# Side-chain substitutions in a minibinder for a MarR-family regulator

The target was a MarR-family DNA-binding transcriptional regulator from Pseudomonadota, possibly a single domain of it: MTDQSTCTEDLNDLPEADERLARLVRLAARGFNRSLQMRLATQNVTFGQWIFFRILWQEDGLSQRELSDRAHLTEPTAHSALTKMEELGYIVRRNIEGNRRRQHAFLTERGWQLRGLLEPLAIEANEVAVEGLTKDEQINLKRSLAKMIRNLEQDEKDAVRRGIRVPPTKGMGV

The starting design was an 80-residue minibinder: SSESERADLGMMLLDAKIFARWAKLDVEDAEDPSPEAKRRLEQLESLAASLQRYVDILGRGGDPDPEAVARARALYKELQ

Backbone model:
Amino acid sequence: MTDQSTCTEDLNDLPEADERLARLVRLAARGFNRSLQMRLATQNVTFGQWIFFRILWQEDGLSQRELSDRAHLTEPTAHSALTKMEELGYIVRRNIEGNRRRQHAFLTERGWQLRGLLEPLAIEANEVAVEGLTKDEQINLKRSLAKMIRNLEQDEKDAVRRGIRVPPTKGMGV
Amino acid sequence: SSESERADLGMMLLDAKIFARWAKLDVEDAEDPSPEAKRRLEQLESLAASLQRYVDILGRGGDPDPEAVARARALYKELQ
Repeated sequence: MTDQSTCTEDLNDLPEADERLARLVRLAARGFNRSLQMRLATQNVTFGQWIFFRILWQEDGLSQRELSDRAHLTEPTAHSALTKMEELGYIVRRNIEGNRRRQHAFLTERGWQLRGLLEPLAIEANEVAVEGLTKDEQINLKRSLAKMIRNLEQDEKDAVRRGIRVPPTKGMGV
Repeated sequence: SSESERADLGMMLLDAKIFARWAKLDVEDAEDPSPEAKRRLEQLESLAASLQRYVDILGRGGDPDPEAVARARALYKELQ
């Protein structure tokens, strides 16, 4: 029999009880990212390179514009990063027939092989972060975060309809 | 080559910006940020500004000061 009820810890026992949820989310996101960065460094891979690897492992052959859009980077920044990754042998860039000005990035064999080395590091960072949480607690946390994301997406849509300026997305994630 | 150096510094610049953003959150979200957190943020912002300038110089066909670039590379390695 699986216990579906969460073992709810009394919020007053948590040292973070006085923090706003937004601050806790930012601190957790920072911790996830730092934990991953430390692990990537053991493989001589930077966090910036990881961002492009993650995108390309899911969908290879993207254009520079598509990559910059998904990474939330400017095109010149993406161009510099992709050029370096090509020099390191992680990708090759090719023109698609009929478009000599738009190159698409494709993972090399080495770039694909790195998935087997790097993805377990990201999984490990996540496992460290959730240590001490039950499976039910992790599921409930994901549900709560998803609801918060939907609420904030709706808030932005409402702001657009009212003519309120919505700041553009820039940089990397949180 | 000049293009290769621009790409290398550009990748370092991307990383420095990421690290600076995280360091900034460390300082802004702390009730009493440590001197170490403040110094790290200052160093990363300075590094990013320097790298941006060198990348821009290379993009215009110029040559940034090699000793300045070497110092930026050393600082990047230290702050990684």

The binder's first helix lay across a largely helical site. At one end it met target T83, K84 and E87. Its middle covered target T46, F47, G48, Q49, L73, T77 and A81, near the loop bearing M172, and its far end faced target R23, R26, R30 and R34.

All structures and binding outcomes here were computed, and none was measured. Each candidate was made from, and compared with, the best design so far, called the template. Substitutions always refer to the binder.

## A7W and D8E

Binder A7 rested against target T83 and K84, while D8 packed on K84 and formed a salt bridge with it. With A7W and D8E together, the candidate was predicted to bind much more weakly and was set aside. No reliable complex emerged. Glutamate preserved the charge, so crowding by tryptophan was a plausible cause, but neither change was tested alone.

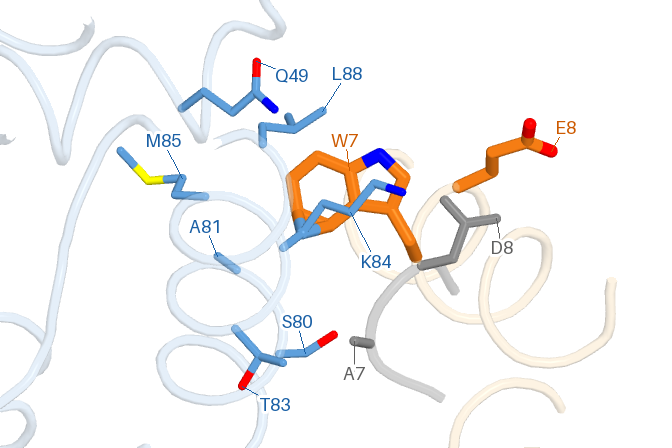
A7W and D8E are shown near target T83 and K84, with old side chains in gray, new ones in orange and target residues in blue. Each close-up shows one of several predicted models, with close polar atoms joined by dashes; a bond that most other predictions lack is treated as absent in the text.

## S4D

Binder S4 formed a hydrogen bond with target E87. Substituting aspartate gave a much poorer predicted binder with no dependable placement, and serine stayed. The change replaced a hydrogen-bond donor with a negative charge beside another carboxylate, probably turning attraction into repulsion.

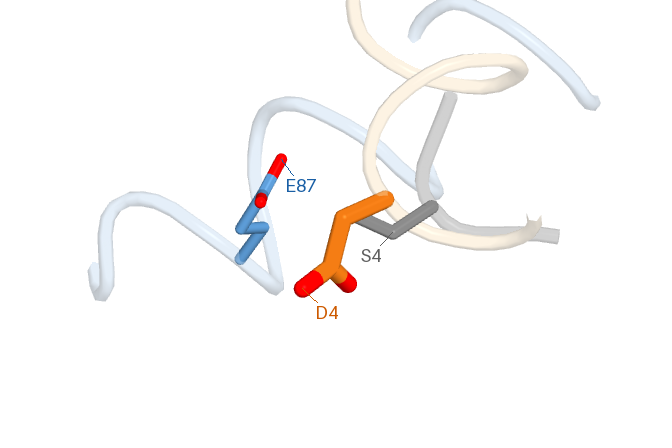
S4D is shown with target E87.

## L14I

Binder L14 lay against target G48, L73 and T77. Its isomer isoleucine left predicted binding essentially unchanged, so the template kept leucine. I14 traded G48 for target A81, and binder D15 lost its hydrogen bond to target T46. The patch apparently accepted a differently branched hydrophobic side chain.

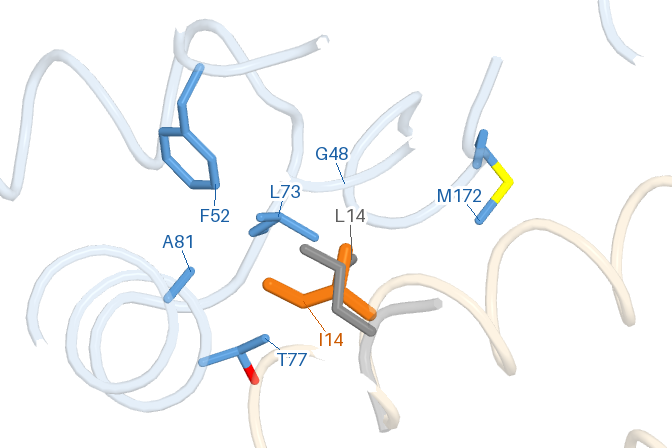
L14I is shown among target G48, L73, T77 and A81.

## I18V

Binder I18 packed against target F47 and M172. When it was shortened to valine, the candidate was predicted to bind far more weakly and was discarded. Its position on the target became uncertain. Valine is only one carbon smaller, suggesting that this hydrophobic contact depended on a close fit.

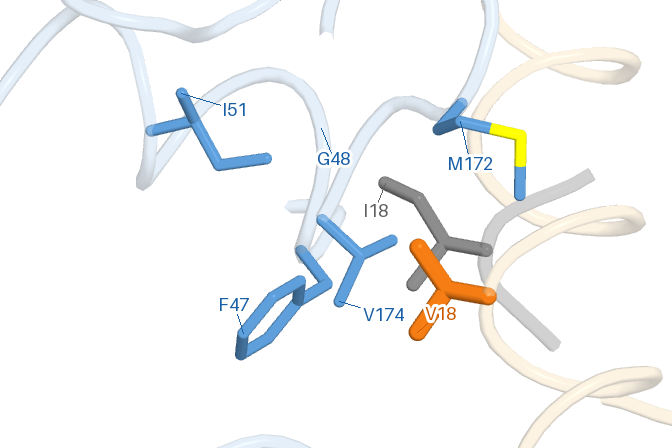
I18V is shown near target F47 and M172.

## L14M

This candidate placed methionine at binder L14, over target G48, L73 and T77. It was a poorer predicted binder and was not retained. M14 kept those neighbors and reached target F52, while the hydrogen bond from binder D15 to target T46 disappeared. L14I had lost that bond without penalty, so the cost may instead have come from ordering methionine's flexible chain.

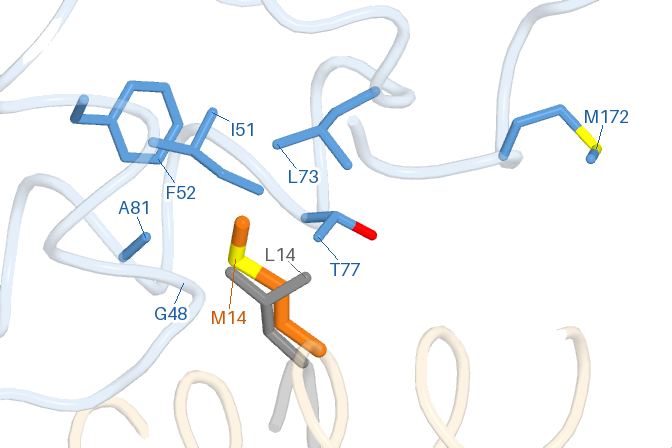
L14M is shown among target G48, F52, L73 and T77.

## R21F

Binder R21 had no persistent contact with the target in this template. The phenylalanine variant was predicted to bind more weakly, and arginine remained. F21 did pack against target V174, so the contacts did not explain the loss. An added hydrophobic contact was no guarantee of a better prediction.

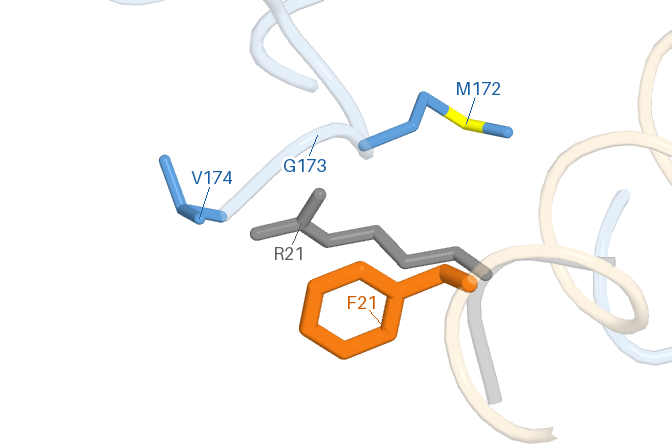
R21F is shown beside target M172, G173 and V174.

## I18Y

Tyrosine was next placed at binder I18, the residue touching target F47 and M172. The result was a much poorer predicted binder, which was dropped. No convincing bound arrangement was found. With both a smaller and a larger side chain disfavored, the space seemed closely matched to isoleucine.

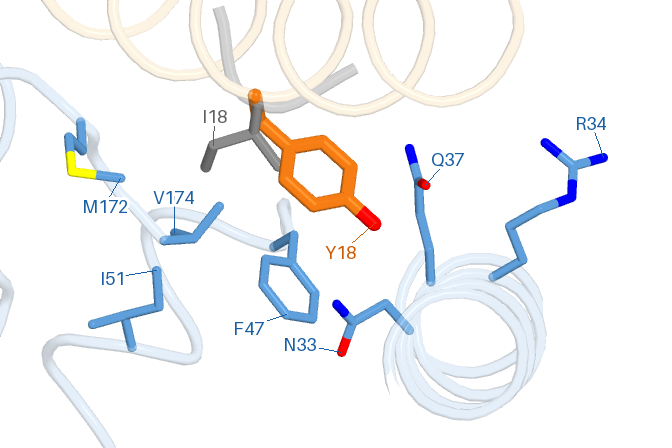
I18Y is shown near target F47, I51 and M172.

## D15N

Binder D15 packed on target T46 and hydrogen-bonded to both T46 and the backbone of target G48. With asparagine there, the candidate was predicted to bind more tightly and became the template. N15 preserved these contacts, and binder R40 no longer sat near the like-charged target R34. A neutral amide may have suited the position because it can form hydrogen bonds without the cost of partly burying a charge.

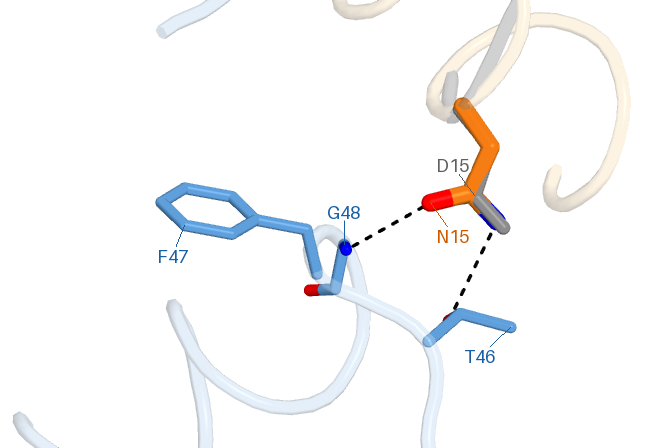
D15N is shown with target T46, F47 and G48.

## D26T

Binder D26 lay against target R30 in a salt bridge. Threonine made the design a poorer predicted binder, so aspartate was kept. T26 still hydrogen-bonded to R30, but a neutral hydroxyl probably could not replace a negative charge in this arginine-rich region.

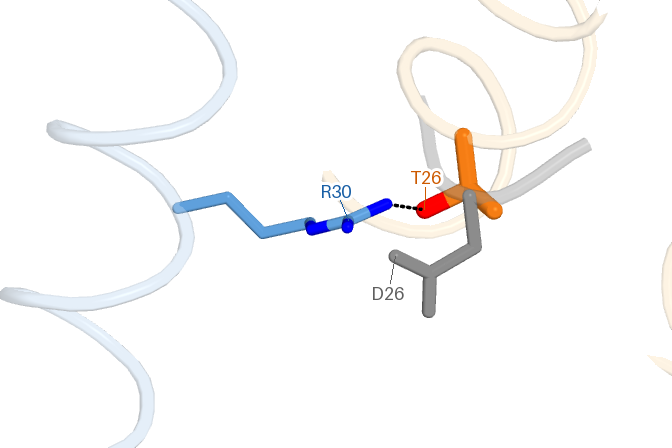
D26T is shown with target R30.

## L14F

Phenylalanine was substituted for binder L14, which still touched target G48, L73 and T77. Predicted binding was about the same, and the template did not change. The ring gave up T77 and reached target I51 and F52, while binder M11 lost a contact with G48. These gains and losses may have roughly canceled.

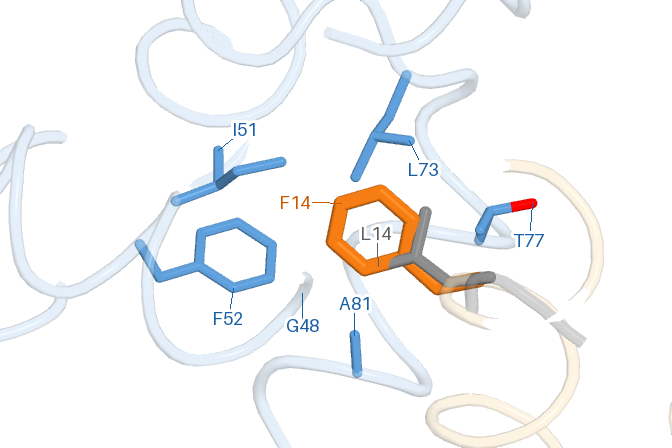
L14F is shown among target G48, I51, F52 and L73.

## L14M and D29W

This candidate paired L14M, at the target G48, L73 and T77 patch, with D29W. Binder D29 had formed salt bridges with target R23 and R26, made a backbone hydrogen bond to R23, and packed on R23 and target L27. The pair was predicted to bind much more weakly and was rejected. The complex could not be modelled reliably. L14M alone had been unfavorable in the earlier template, and removing the acid probably added to the damage, although D29W was never isolated.

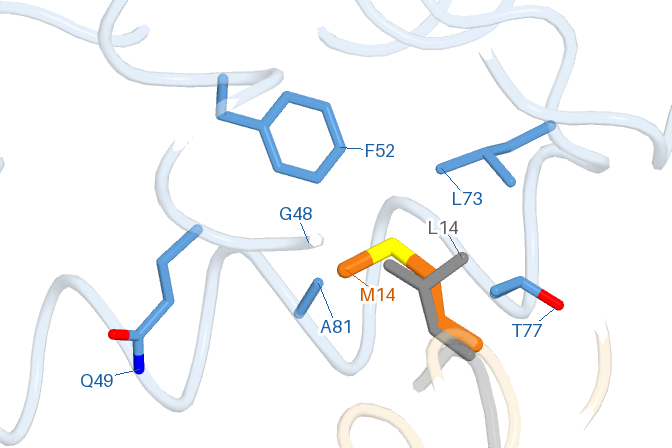
L14M is shown near target G48, F52, L73 and T77.

## D8Q and D26K

Binder D8 and D26 formed salt bridges with target K84 and R30, respectively. Changing them to glutamine and lysine produced a far poorer predicted binder, and both aspartates stayed. No trustworthy pose remained. One negative charge had been removed and the other reversed beside target arginines, and either change could have contributed.

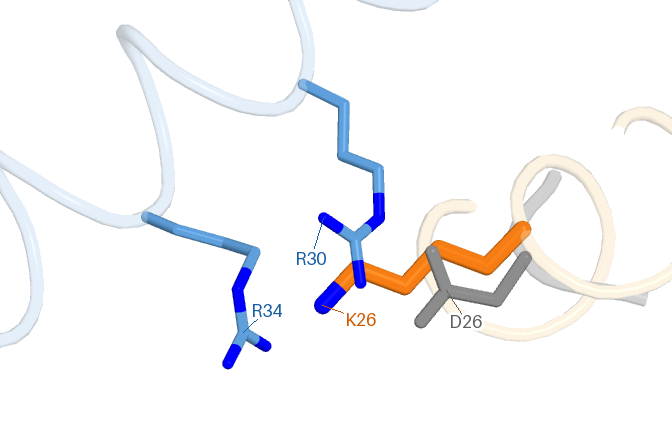
D26K is shown near target R30 and R34, with the variant laid onto the earlier design's pose.

## A7S and R21S

Binder A7 touched target T83 and K84, and in this template R21 hydrogen-bonded to the backbone of target V174. Serine at both positions made little difference to predicted binding, and neither was carried forward. S7 kept alanine's contacts and added a hydrogen bond to target E87, whereas S21 only grazed V174. Binder L25 also gained packing on target R26 and L27. The substitutions may have been individually harmless or may have offset each other.

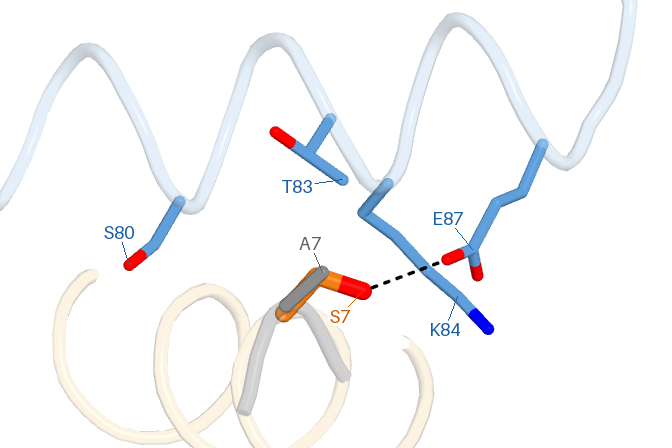
A7S is shown with target T83, K84 and E87.

## N15H

Binder N15 rested on target T46, hydrogen-bonding to it and to the backbone of target G48. The histidine candidate was predicted to bind about as tightly, leaving asparagine in place. H15 retained these bonds and also packed on G48. Elsewhere, binder L25 gained contacts with target R23, R26 and L27, and binder M11 lost target Q49. Histidine is polar and often uncharged, so it plausibly filled asparagine's role.

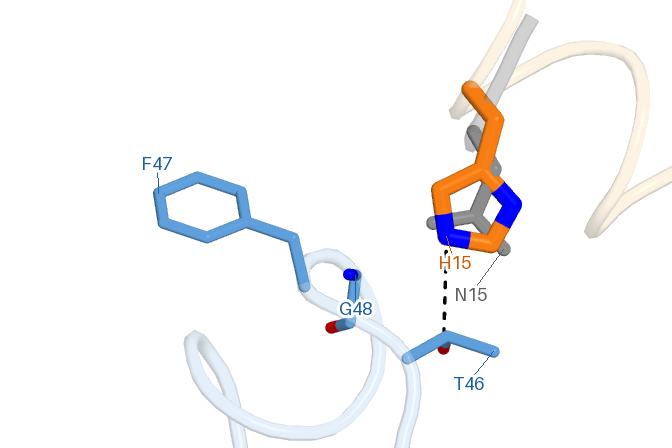
N15H is shown with target T46, F47 and G48.

## A7N

Here asparagine alone replaced binder A7, beside target T83 and K84. This candidate was predicted to bind much more weakly and went no further. N7 touched the same residues, and binder M11 lost its contact with target G48, changes that hardly explained so large a loss. Together with the serine and tryptophan candidates, the result suggested room for only a small side chain.

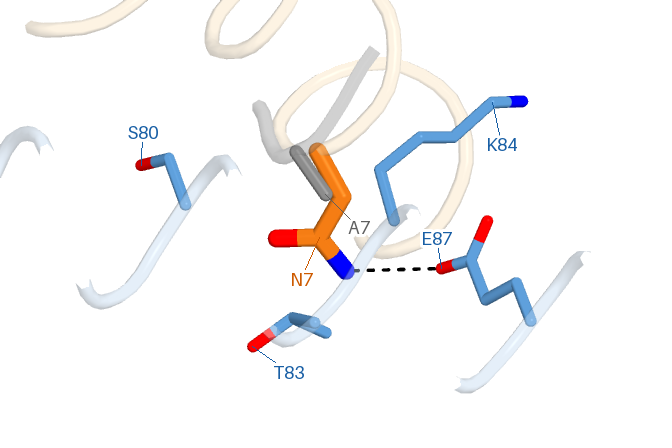
A7N is shown near target T83, K84 and E87.

## F19V

Binder F19 packed against target Q37. Valine gave a better predicted binder, which became the new template. V19 made only glancing contact with Q37, and binder R40 again approached target R34, so the contacts offered no clear explanation. A large aromatic ring may simply have been unnecessary beside a polar glutamine. The return of the arginine pairing also cast doubt on its removal as the reason for the earlier gain with D15N.

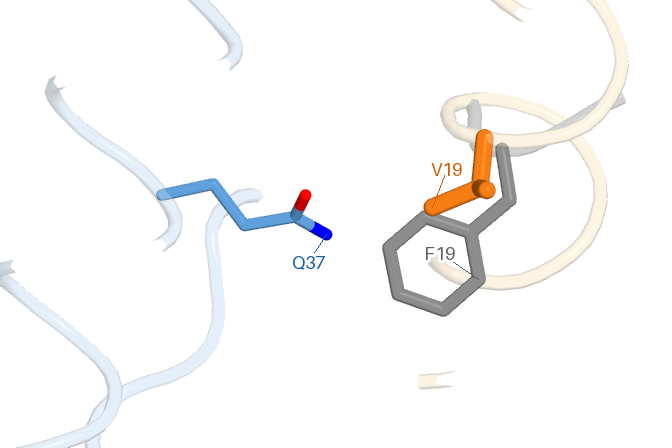
F19V is shown with target Q37.

## L25G and A37M

Binder L25 packed on target R30, while A37, in the binder's second helix, had no lasting target contact. With L25G and A37M, the design was predicted to bind more tightly, and both entered the template. G25 formed a backbone hydrogen bond with R30, and M37 remained away from the interface. Binder D26 gained a salt bridge to target R34, D29 gained one to R30, and binder M11 reached target M85. Removing leucine may have let the arginines approach the acids, but an indirect contribution from M37 could not be excluded.

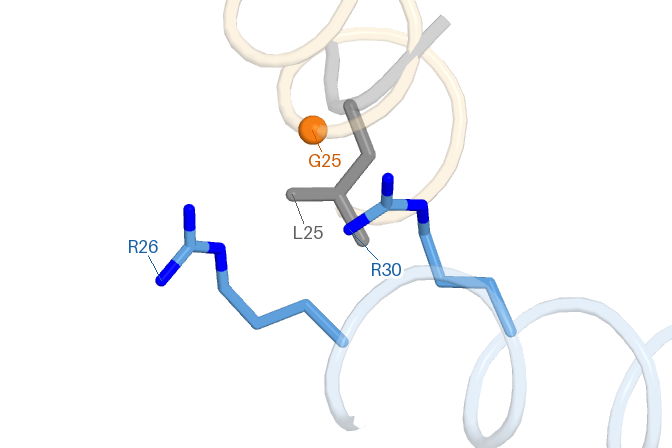
L25G is shown near target R26 and R30.

## M11L

Binder M11 lay among target Q49, A81, K84 and M85. Leucine yielded a much poorer predicted binder, so methionine was retained. L11 kept the other neighbors but lost M85, and binder R21 lost a hydrogen bond to the backbone of target M172. The shorter, branched side chain probably fitted this space less well.

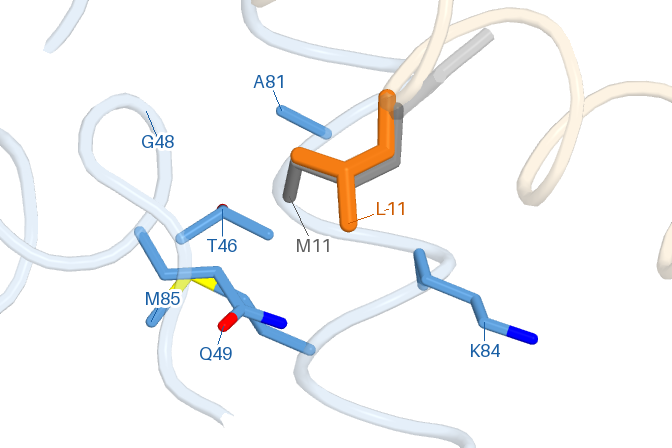
M11L is shown among target Q49, A81, K84 and M85.

## The final design

The best design carried D15N, F19V, L25G and A37M: SSESERADLGMMLLNAKIVARWAKGDVEDAEDPSPEMKRRLEQLESLAASLQRYVDILGRGGDPDPEAVARARALYKELQ

It was predicted to bind much more tightly than the starting design, and its interface was modelled with confidence.

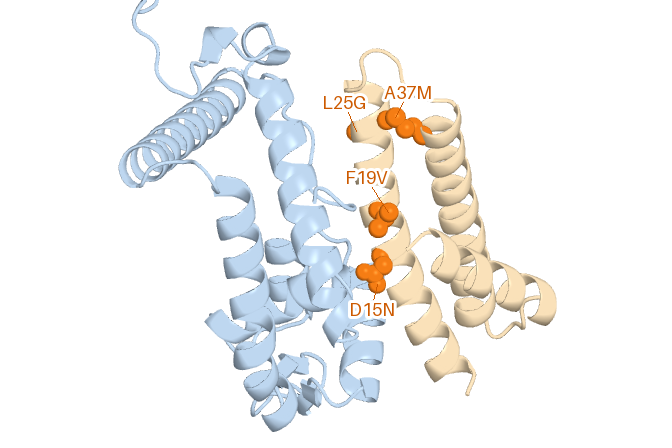
The final complex is shown with the target in pale blue, the binder in pale orange and the side chains that differ from the start as orange spheres.

## What the target wants from a binder

The predictions favored a helix with a closely fitted hydrophobic center. Binder M11 reached target A81 and M85, and I18 met target F47; every replacement tried at either position was costly. Position 14, near target G48 and L73, accepted leucine, isoleucine or phenylalanine, but methionine was disfavored. Binder W22 packed on target R30, N33, R34, Q37 and F47, although its importance was never tested.

At the polar positions, the predictions favored S4 opposite target E87, a small residue at position 7, and asparagine or histidine at position 15 beside target T46 and G48. They also favored keeping D8 opposite target K84, and D26 and D29 opposite the target's arginines, though only D26 was changed alone. Valine was preferred to phenylalanine at position 19, and G25 was favored in combination with M37.

The changes to avoid, according to these predictions, were an acid facing target E87, a larger side chain at binder position 7, phenylalanine at position 21, and loss of negative charge opposite the target's basic residues.